# A helical minibinder on a mycobacterial haemophore domain, one substitution at a time

The target is the haem-binding domain of a haemophore from Mycolicibacterium pulveris, possibly one domain of a longer protein. Haemophores capture haem outside the cell. Everything said here about structure and binding was computed, and none of it was measured.

Target sequence: MSTALGSVSTATGDYLSTHSEANDVITNAGAMPTGEGENAIRAYFVAHPQEWADLQAIAQPLRTLREQCDVDVAPAQIARLFDAMAS

The site is mostly helical. One stretch, from Ser9 to Thr18, is rich in small and polar residues and carries an acidic one, Asp14. A second, from Asn23 to Ala31, offers the greasy Ile26 among small neighbours. Beyond the loop at Met32, Gly37, Glu38 and Ile41 line another helix.

The binder is a 92-residue minibinder with three helices. In the starting model, helix 3 lay along the site, with Lys67 in a salt bridge to the target's Asp14, while helices 1 and 2 also reached a patch between the target's Pro75 and Ala86.

Starting design: SSKEKKKRFIRFAKEQLASLKEIFKRIAKGVPSEIAEELFNEQKEEFEEFVIKLLKSDLSEDEKKRKLRGMFGALILELIMKLSEIEDELNS

This is the structural model for those sequences.
Amino acid sequence: MSTALGSVSTATGDYLSTHSEANDVITNAGAMPTGEGENAIRAYFVAHPQEWADLQAIAQPLRTLREQCDVDVAPAQIARLFDAMAS
Amino acid sequence: SSKEKKKRFIRFAKEQLASLKEIFKRIAKGVPSEIAEELFNEQKEEFEEFVIKLLKSDLSEDEKKRKLRGMFGALILELIMKLSEIEDELNS
């Protein structure tokens, strides 16, 4: 499995930033047991098929291409930079 | 001030990341710790990199928060889907 799915998550995040009802369902599902959360997400998108189609259209090309370039900054260095900017 | 706005946004981002970690712990209970740790570190790195991109952007503070909340939702969705796949493989 590729460790570099950042471009897919970014595109999905932009979509959800303008579709708050879907985003609320997804984030609330995170507080549920995995099976219940998945079911809540499925129920929402069964009721909103266009939004599901939109998300699939965003993700499908990027998933098949997979980001192949590693980030130039190691994970620990990124975490240190993030913490330093907060202090 | 601009410096104070950046500090407030970073503090908000740290709160979101802490929430992501707690959600991850709840969702990943049945997953071996090494697999769970690797998955969360990937999510954490992606989230932190996105925060840095937002700090460098010309977006308003409201737009930055909105986009970060969207990224939070995207990462939650990805976690739920990936952990469902891993649990299925472990049970097969």

## 1. R66F

The first mutant exchanged a long, charged side chain in helix 3 for an aromatic ring. R66F was predicted to be strongly harmful. Arg66 had rested against the target's Ser17; with Phe66, the model could not settle on a way for the binder to sit. A likely reason is polarity, since phenylalanine cannot hydrogen-bond to a polar neighbour such as serine. Arg66 stayed.

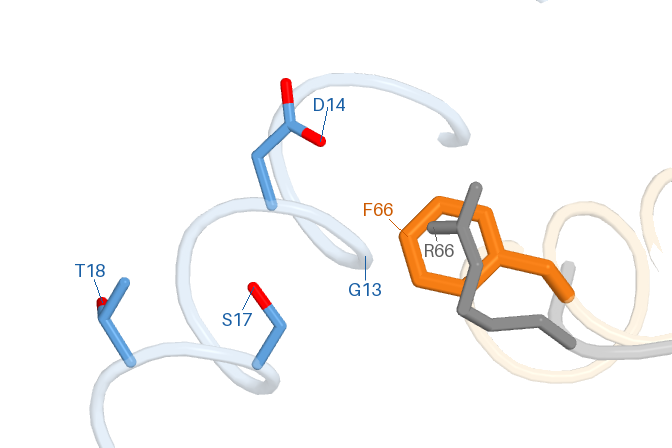
R66F, with the old side chain in gray, the new one in orange and the target's Gly13, Asp14, Ser17 and Thr18 in blue. These views use one predicted model apiece and draw its polar contacts as dashes; some don't hold up in repeat predictions, and the text doesn't count them.

## 2. E48G

The next substitution, E48G, stripped a helix 2 residue of its side chain. It was far inferior by the score. Glu48 had lain against the target's Ala79 and Phe82, and the mutant had no reliable modelled pose. Glycine has no side chain to make those contacts and also loosens helices, which may be why it failed. The working design kept Glu48.

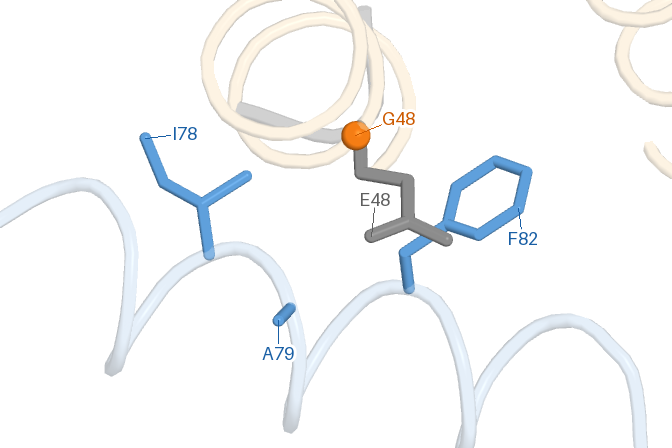
E48G beside the target's Ile78, Ala79 and Phe82.

## 3. A13M

In helix 1, A13M put a long, flexible side chain where a small one had been. The modelled interface deteriorated. Ala13 had touched the target's Phe82, and the mutant's placement on the target became uncertain. Methionine is greasy enough for a phenylalanine, so its extra bulk is the likelier problem. Ala13 was retained.

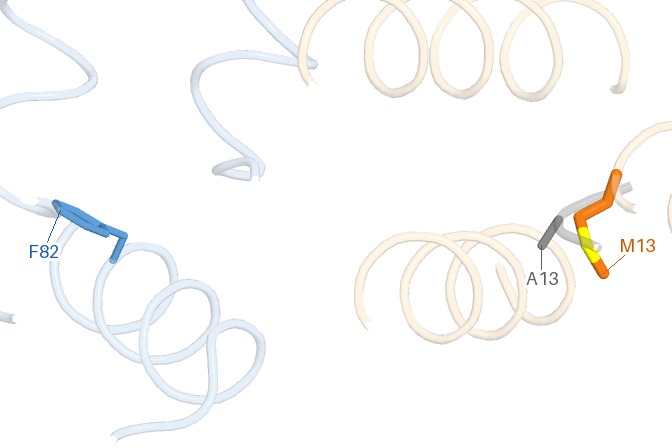
A13M facing the target's Phe82.

## 4. L55Q

L55Q swapped a greasy residue in helix 2 for a polar one of similar size. It was predicted to be harmless, scoring about level with the working design. Leu55 had packed against the target's Met85, and Gln55 made no lasting contact in its place. That contact probably carried little weight. With no gain to show, the substitution was not kept.

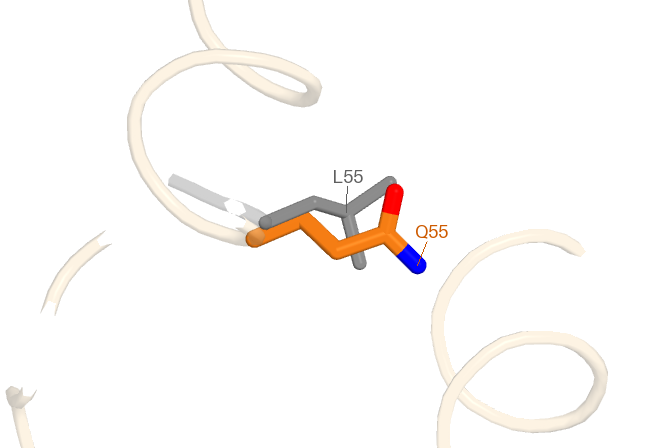
L55Q, with the old binder laid onto the new pose and no target residue close enough to be drawn.

## 5. L75S and K82R

This mutant carried two substitutions in helix 3, L75S and K82R. Together they were predicted to be very harmful, and no trustworthy pose emerged. Leu75 had only grazed the target's Ser9, and Lys82 had made no steady contact at all, so the old interface does not explain so large a loss. Nor can the pair be separated here. Both original residues stayed.

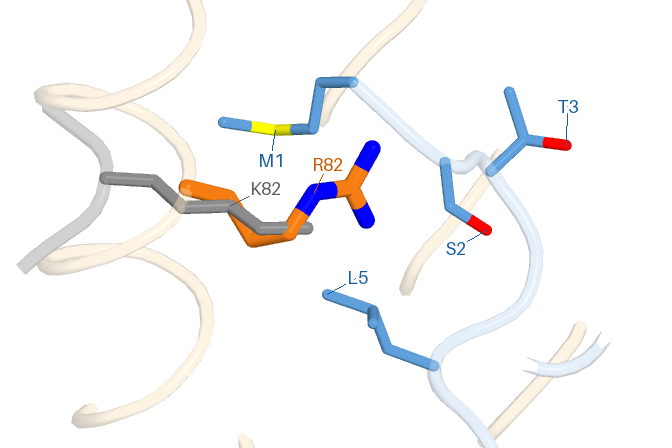
K82R, with the variant laid onto the earlier design's pose near the target's Met1, Ser2, Thr3 and Leu5.

## 6. E42R

E42R reversed a charge in helix 2. The mutant was superior by the score and became the working design. Neither Glu42 nor Arg42 held a steady contact with the target. Elsewhere, the binder's Arg26 gained a hydrogen bond to the backbone of the target's Met32, while Glu78 lost its bond to Ser9 and Ile80 its packing on Ala29. This mixed exchange does not clearly account for the gain.

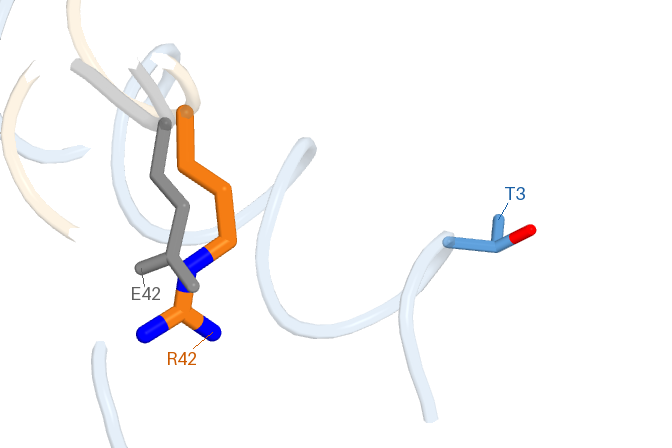
E42R, with the target's Thr3 drawn.

## 7. I80F

Near the end of the site, I80F replaced a branched aliphatic side chain in helix 3 with an aromatic ring. The modelled interface improved again, and Phe80 was carried forward. Ile80 had been left packing only on the target's Glu38. As the binder shifted, Phe80 came to touch Ala29, Gly30, Gly37, Glu38 and Ile41. The larger, flat ring probably suits this pocket of mostly small and greasy residues.

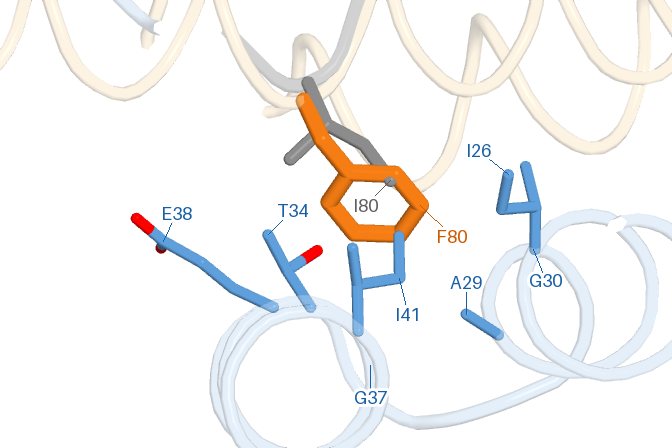
I80F among the target's Ile26, Ala29, Gly30, Thr34, Gly37, Glu38 and Ile41.

## 8. R69L and I76M

Two helix 3 residues changed at once: R69L and I76M. The pair was predicted to be severely harmful, and the model lost its grip on where the binder sat. Arg69 had hydrogen-bonded to the target's Asn23 through its own backbone, and Ile76 had packed on Ile26 and Thr27. Either change could be to blame, or both. The working design kept Arg69 and Ile76.

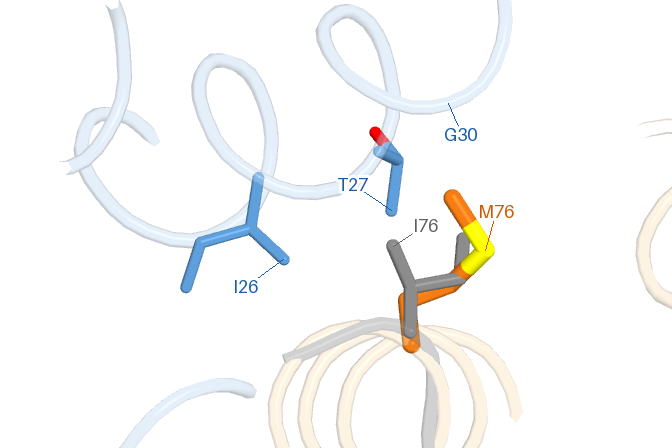
I76M, with the variant laid onto the earlier design's pose beside the target's Ile26, Thr27 and Gly30.

## 9. K67Y

K67Y removed a positive charge from helix 3. By the score the mutant was far inferior. Lys67 had formed a salt bridge with the target's Asp14; Tyr67 is neutral and cannot, and the predicted pose was no longer dependable. Losing that charge pairing is the simplest explanation. Lys67 remained.

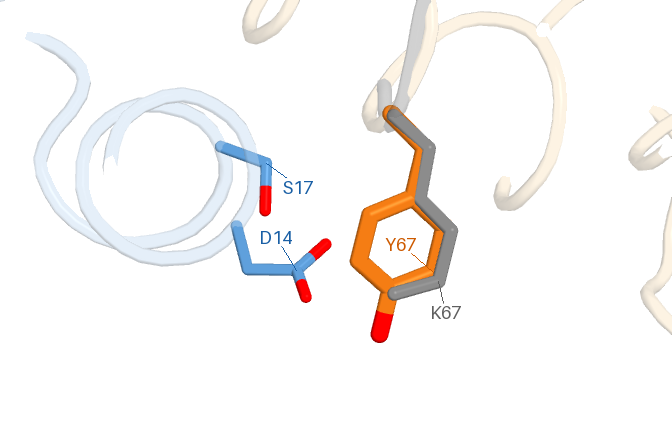
K67Y, with the variant laid onto the earlier design's pose by the target's Asp14 and Ser17.

## 10. R42H

Position 42 came up again, this time as R42H. The result was harmless, with no real difference from the working design. Neither side chain held on to the target. Since arginine and histidine scored alike here, the earlier gain may have come from removing glutamate's negative charge rather than from arginine itself. Arg42 stayed in place.

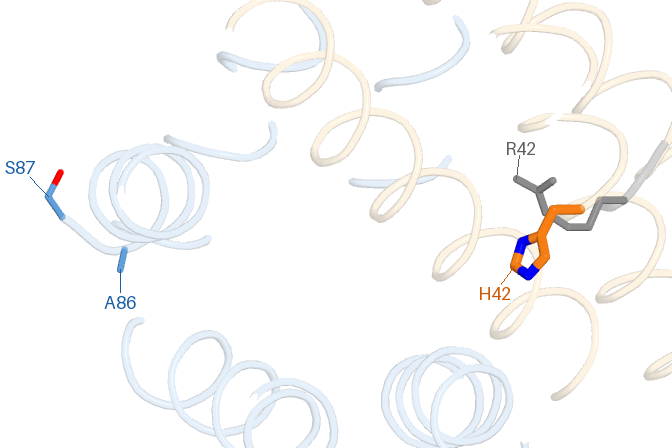
R42H near the target's Ala86 and Ser87.

## 11. R26N and E85A

The next mutant paired R26N in helix 1 with E85A in helix 3. It was predicted to be helpful, and both substitutions entered the working design. Arg26 had hydrogen-bonded to the backbone of the target's Gly30 and packed on Ala31. The shorter Asn26 bonded to the backbone of both Gly30 and Met32. Glu85 had merely brushed the target's Ala84, and Ala85 made no steady contact. The new hydrogen bond makes Asn26 the likelier contributor, but the pair was never split.

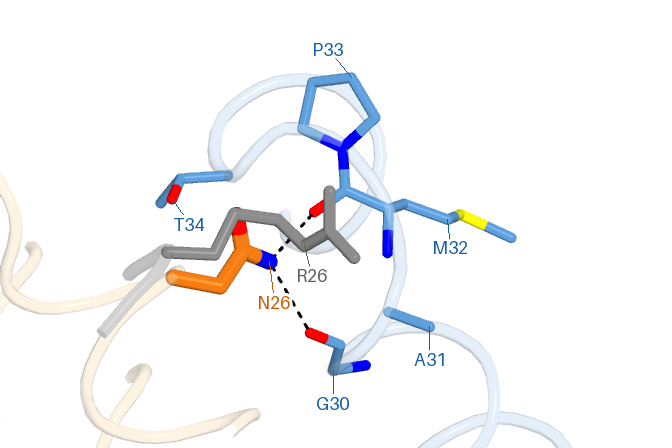
R26N against the target's Gly30, Ala31, Met32, Pro33 and Thr34.

## 12. I76T

I76T tested position 76 alone, trading a greasy side chain for a smaller, more polar one. The modelled interface deteriorated badly. Ile76 had packed on the target's Ile26 and Thr27; Thr76 kept only Ile26, and the whole binder moved. Threonine probably offers too little greasy surface to a neighbour like Ile26. Ile76 was kept.

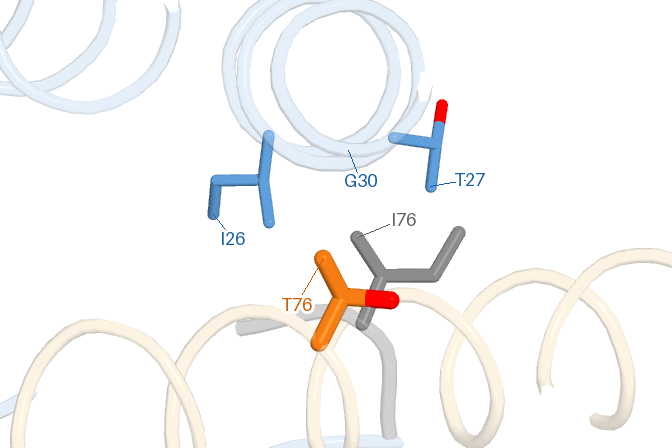
I76T beside the target's Ile26, Thr27 and Gly30.

## 13. I27V and F80M

This double mutant combined I27V in helix 1 with F80M in helix 3. It was inferior by the score. Val27 skimmed the target's Gly30 just as Ile27 had. Met80 still touched Ala29, Gly37, Glu38 and Ile41 but let go of Gly30. The contacts point towards the loss of the aromatic ring, though the two changes were not tested apart. Ile27 and Phe80 stayed.

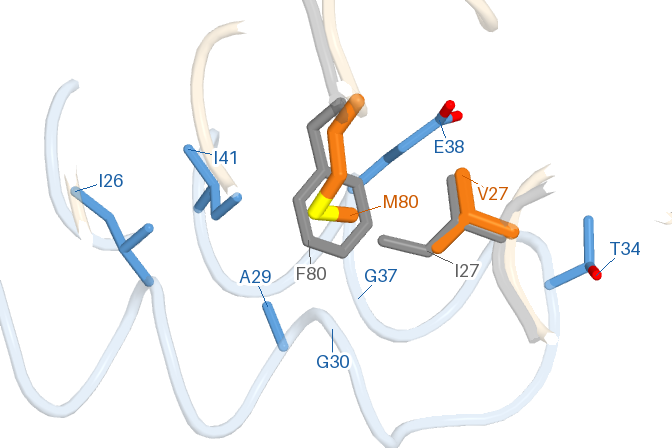
F80M and I27V around the target's Ile26, Ala29, Gly30, Thr34, Gly37, Glu38 and Ile41.

## 14. E89I

Close to the binder's C-terminus, E89I turned a charged residue greasy. It was predicted to be harmless, landing level with the working design. Glu89 had made no steady contact, whereas Ile89 packed on the target's Arg42, and the binder's Ser84 gained packing on Glu38. These additions brought no predicted benefit, perhaps because a greasy side chain gains little from a charged partner. Glu89 was left as it was.

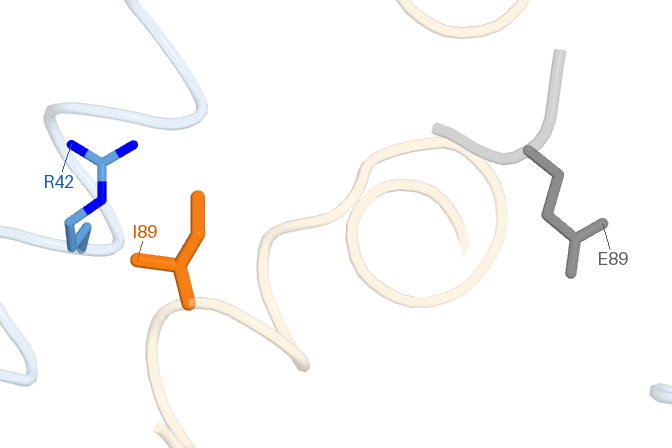
E89I, with the old binder laid onto the new pose, next to the target's Arg42.

## 15. E78L

E78L made a similar switch, from charged to greasy, in the middle of helix 3. This one was predicted to be harmful. Glu78 had hardly met the target's Ser9, while Leu78 packed against it. More contact did not mean a better score: a greasy side chain is a poor match for a polar serine, which may be the reason. Glu78 remained.

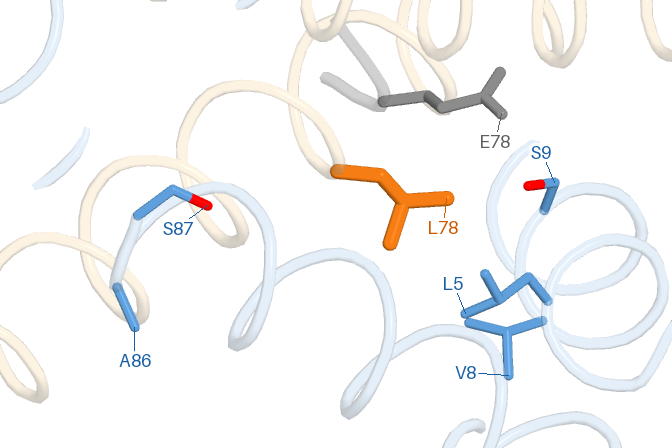
E78L with the target's Leu5, Val8, Ser9, Ala86 and Ser87.

## 16. L75Y

L75Y placed a large aromatic residue at a position seen earlier in a double mutant. The score barely moved, so the change counts as harmless. Leu75 had only skirted the target's Ser9. Tyr75 packed on Val8 as the binder shifted, while Met71 gained packing on Thr10 and Ser84 on Glu38. Why these extra contacts earned nothing is unclear. Leu75 was kept.

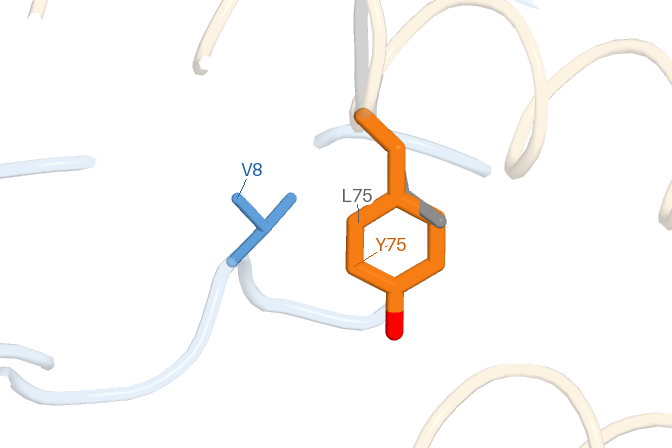
L75Y, with the old binder laid onto the new pose, beside the target's Val8.

## 17. F80N

F80N put a small polar side chain where the phenylalanine had been. The mutant was predicted to be severely harmful. Phe80's contacts with Ala29, Gly30, Gly37, Glu38 and Ile41 could no longer be modelled with any certainty. Asparagine is probably too small and too polar to replace the ring. Phe80 held its place.

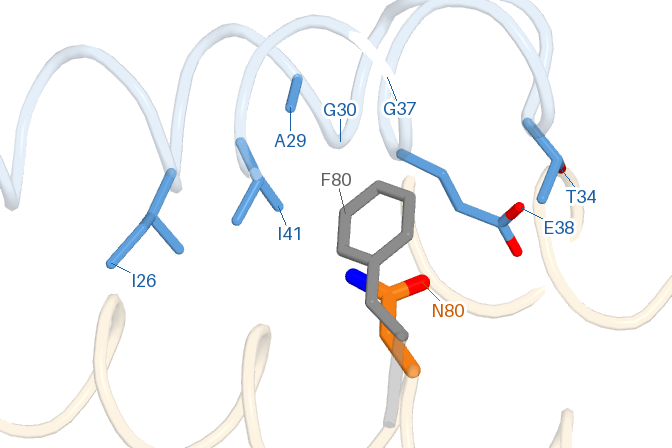
F80N, with the variant laid onto the earlier design's pose by the target's Ile26, Ala29, Gly30, Thr34, Gly37, Glu38 and Ile41.

## 18. G70P

G70P introduced a proline into helix 3. By the score it was far inferior. Gly70 had lightly touched the target's Gly13, Leu16, Ser17 and Asn23, and Pro70 packed on the first three. Yet the binder shifted, and it lost Lys67's salt bridge to Asp14, Asn26's bond to Gly30 and Arg66's packing on Ser17. The binder's Arg42 and Lys82 also came close to the target's own Arg66, which has the same charge. Proline commonly disrupts helices, a probable root of the trouble. Gly70 stayed.

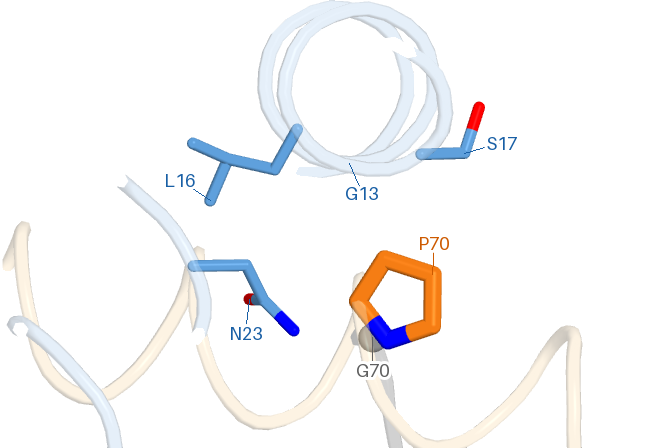
G70P, with the old binder laid onto the new pose, near the target's Gly13, Leu16, Ser17 and Asn23.

## The resulting design

The best design overall was the mutant that added R26N and E85A to E42R and I80F. It was predicted to be far superior to the starting design, with a confidently modelled interface.

Final design: SSKEKKKRFIRFAKEQLASLKEIFKNIAKGVPSEIAEELFNRQKEEFEEFVIKLLKSDLSEDEKKRKLRGMFGALILELFMKLSAIEDELNS

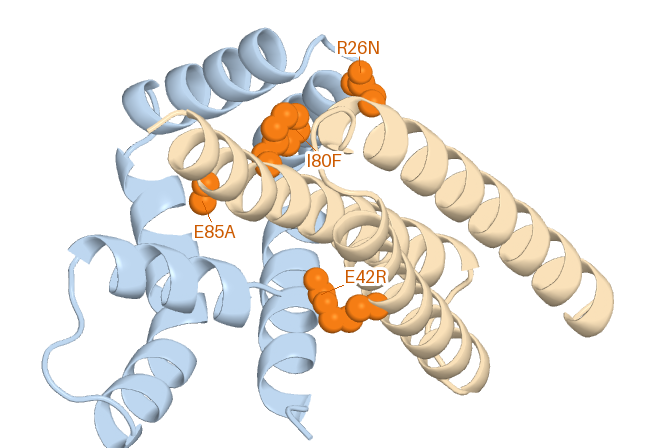
The whole final complex, with the target in pale blue, the binder in pale orange and the side chains that differ from the start as orange spheres.

## What this target wants from a binder

The predictions favor a binder whose third helix carries most of the interface. Position 67 needs a positive charge for the target's Asp14, and position 66 is best left as arginine, beside Ser17. Position 76 wants a greasy side chain against Ile26 and Thr27: threonine failed there alone, and methionine failed alongside a change at 69. Position 80 favors an aromatic ring among Ala29, Gly30, Gly37, Glu38 and Ile41. Phenylalanine outscored isoleucine, asparagine did very badly, and methionine lost ground in a pair.

On helix 1, a short polar side chain at position 26 appears to suit the backbone of Gly30 and Met32, though that rests on a double mutant. At position 42, arginine and histidine were equally acceptable, and arginine scored better than glutamate.

The predictions advise against proline at position 70 and a greasy residue at 78, facing Ser9. Glycine at 48 and methionine at 13 also did poorly, but both were tried only in the starting design, whose contacts with Phe82 are absent from the final interface. Positions 55, 75 and 89 tolerated the single substitutions tried, even when contacts changed. Extra contact alone was no guide to a better score; what mattered more, it seems, was pairing opposite charges, greasy with greasy, and polar with polar.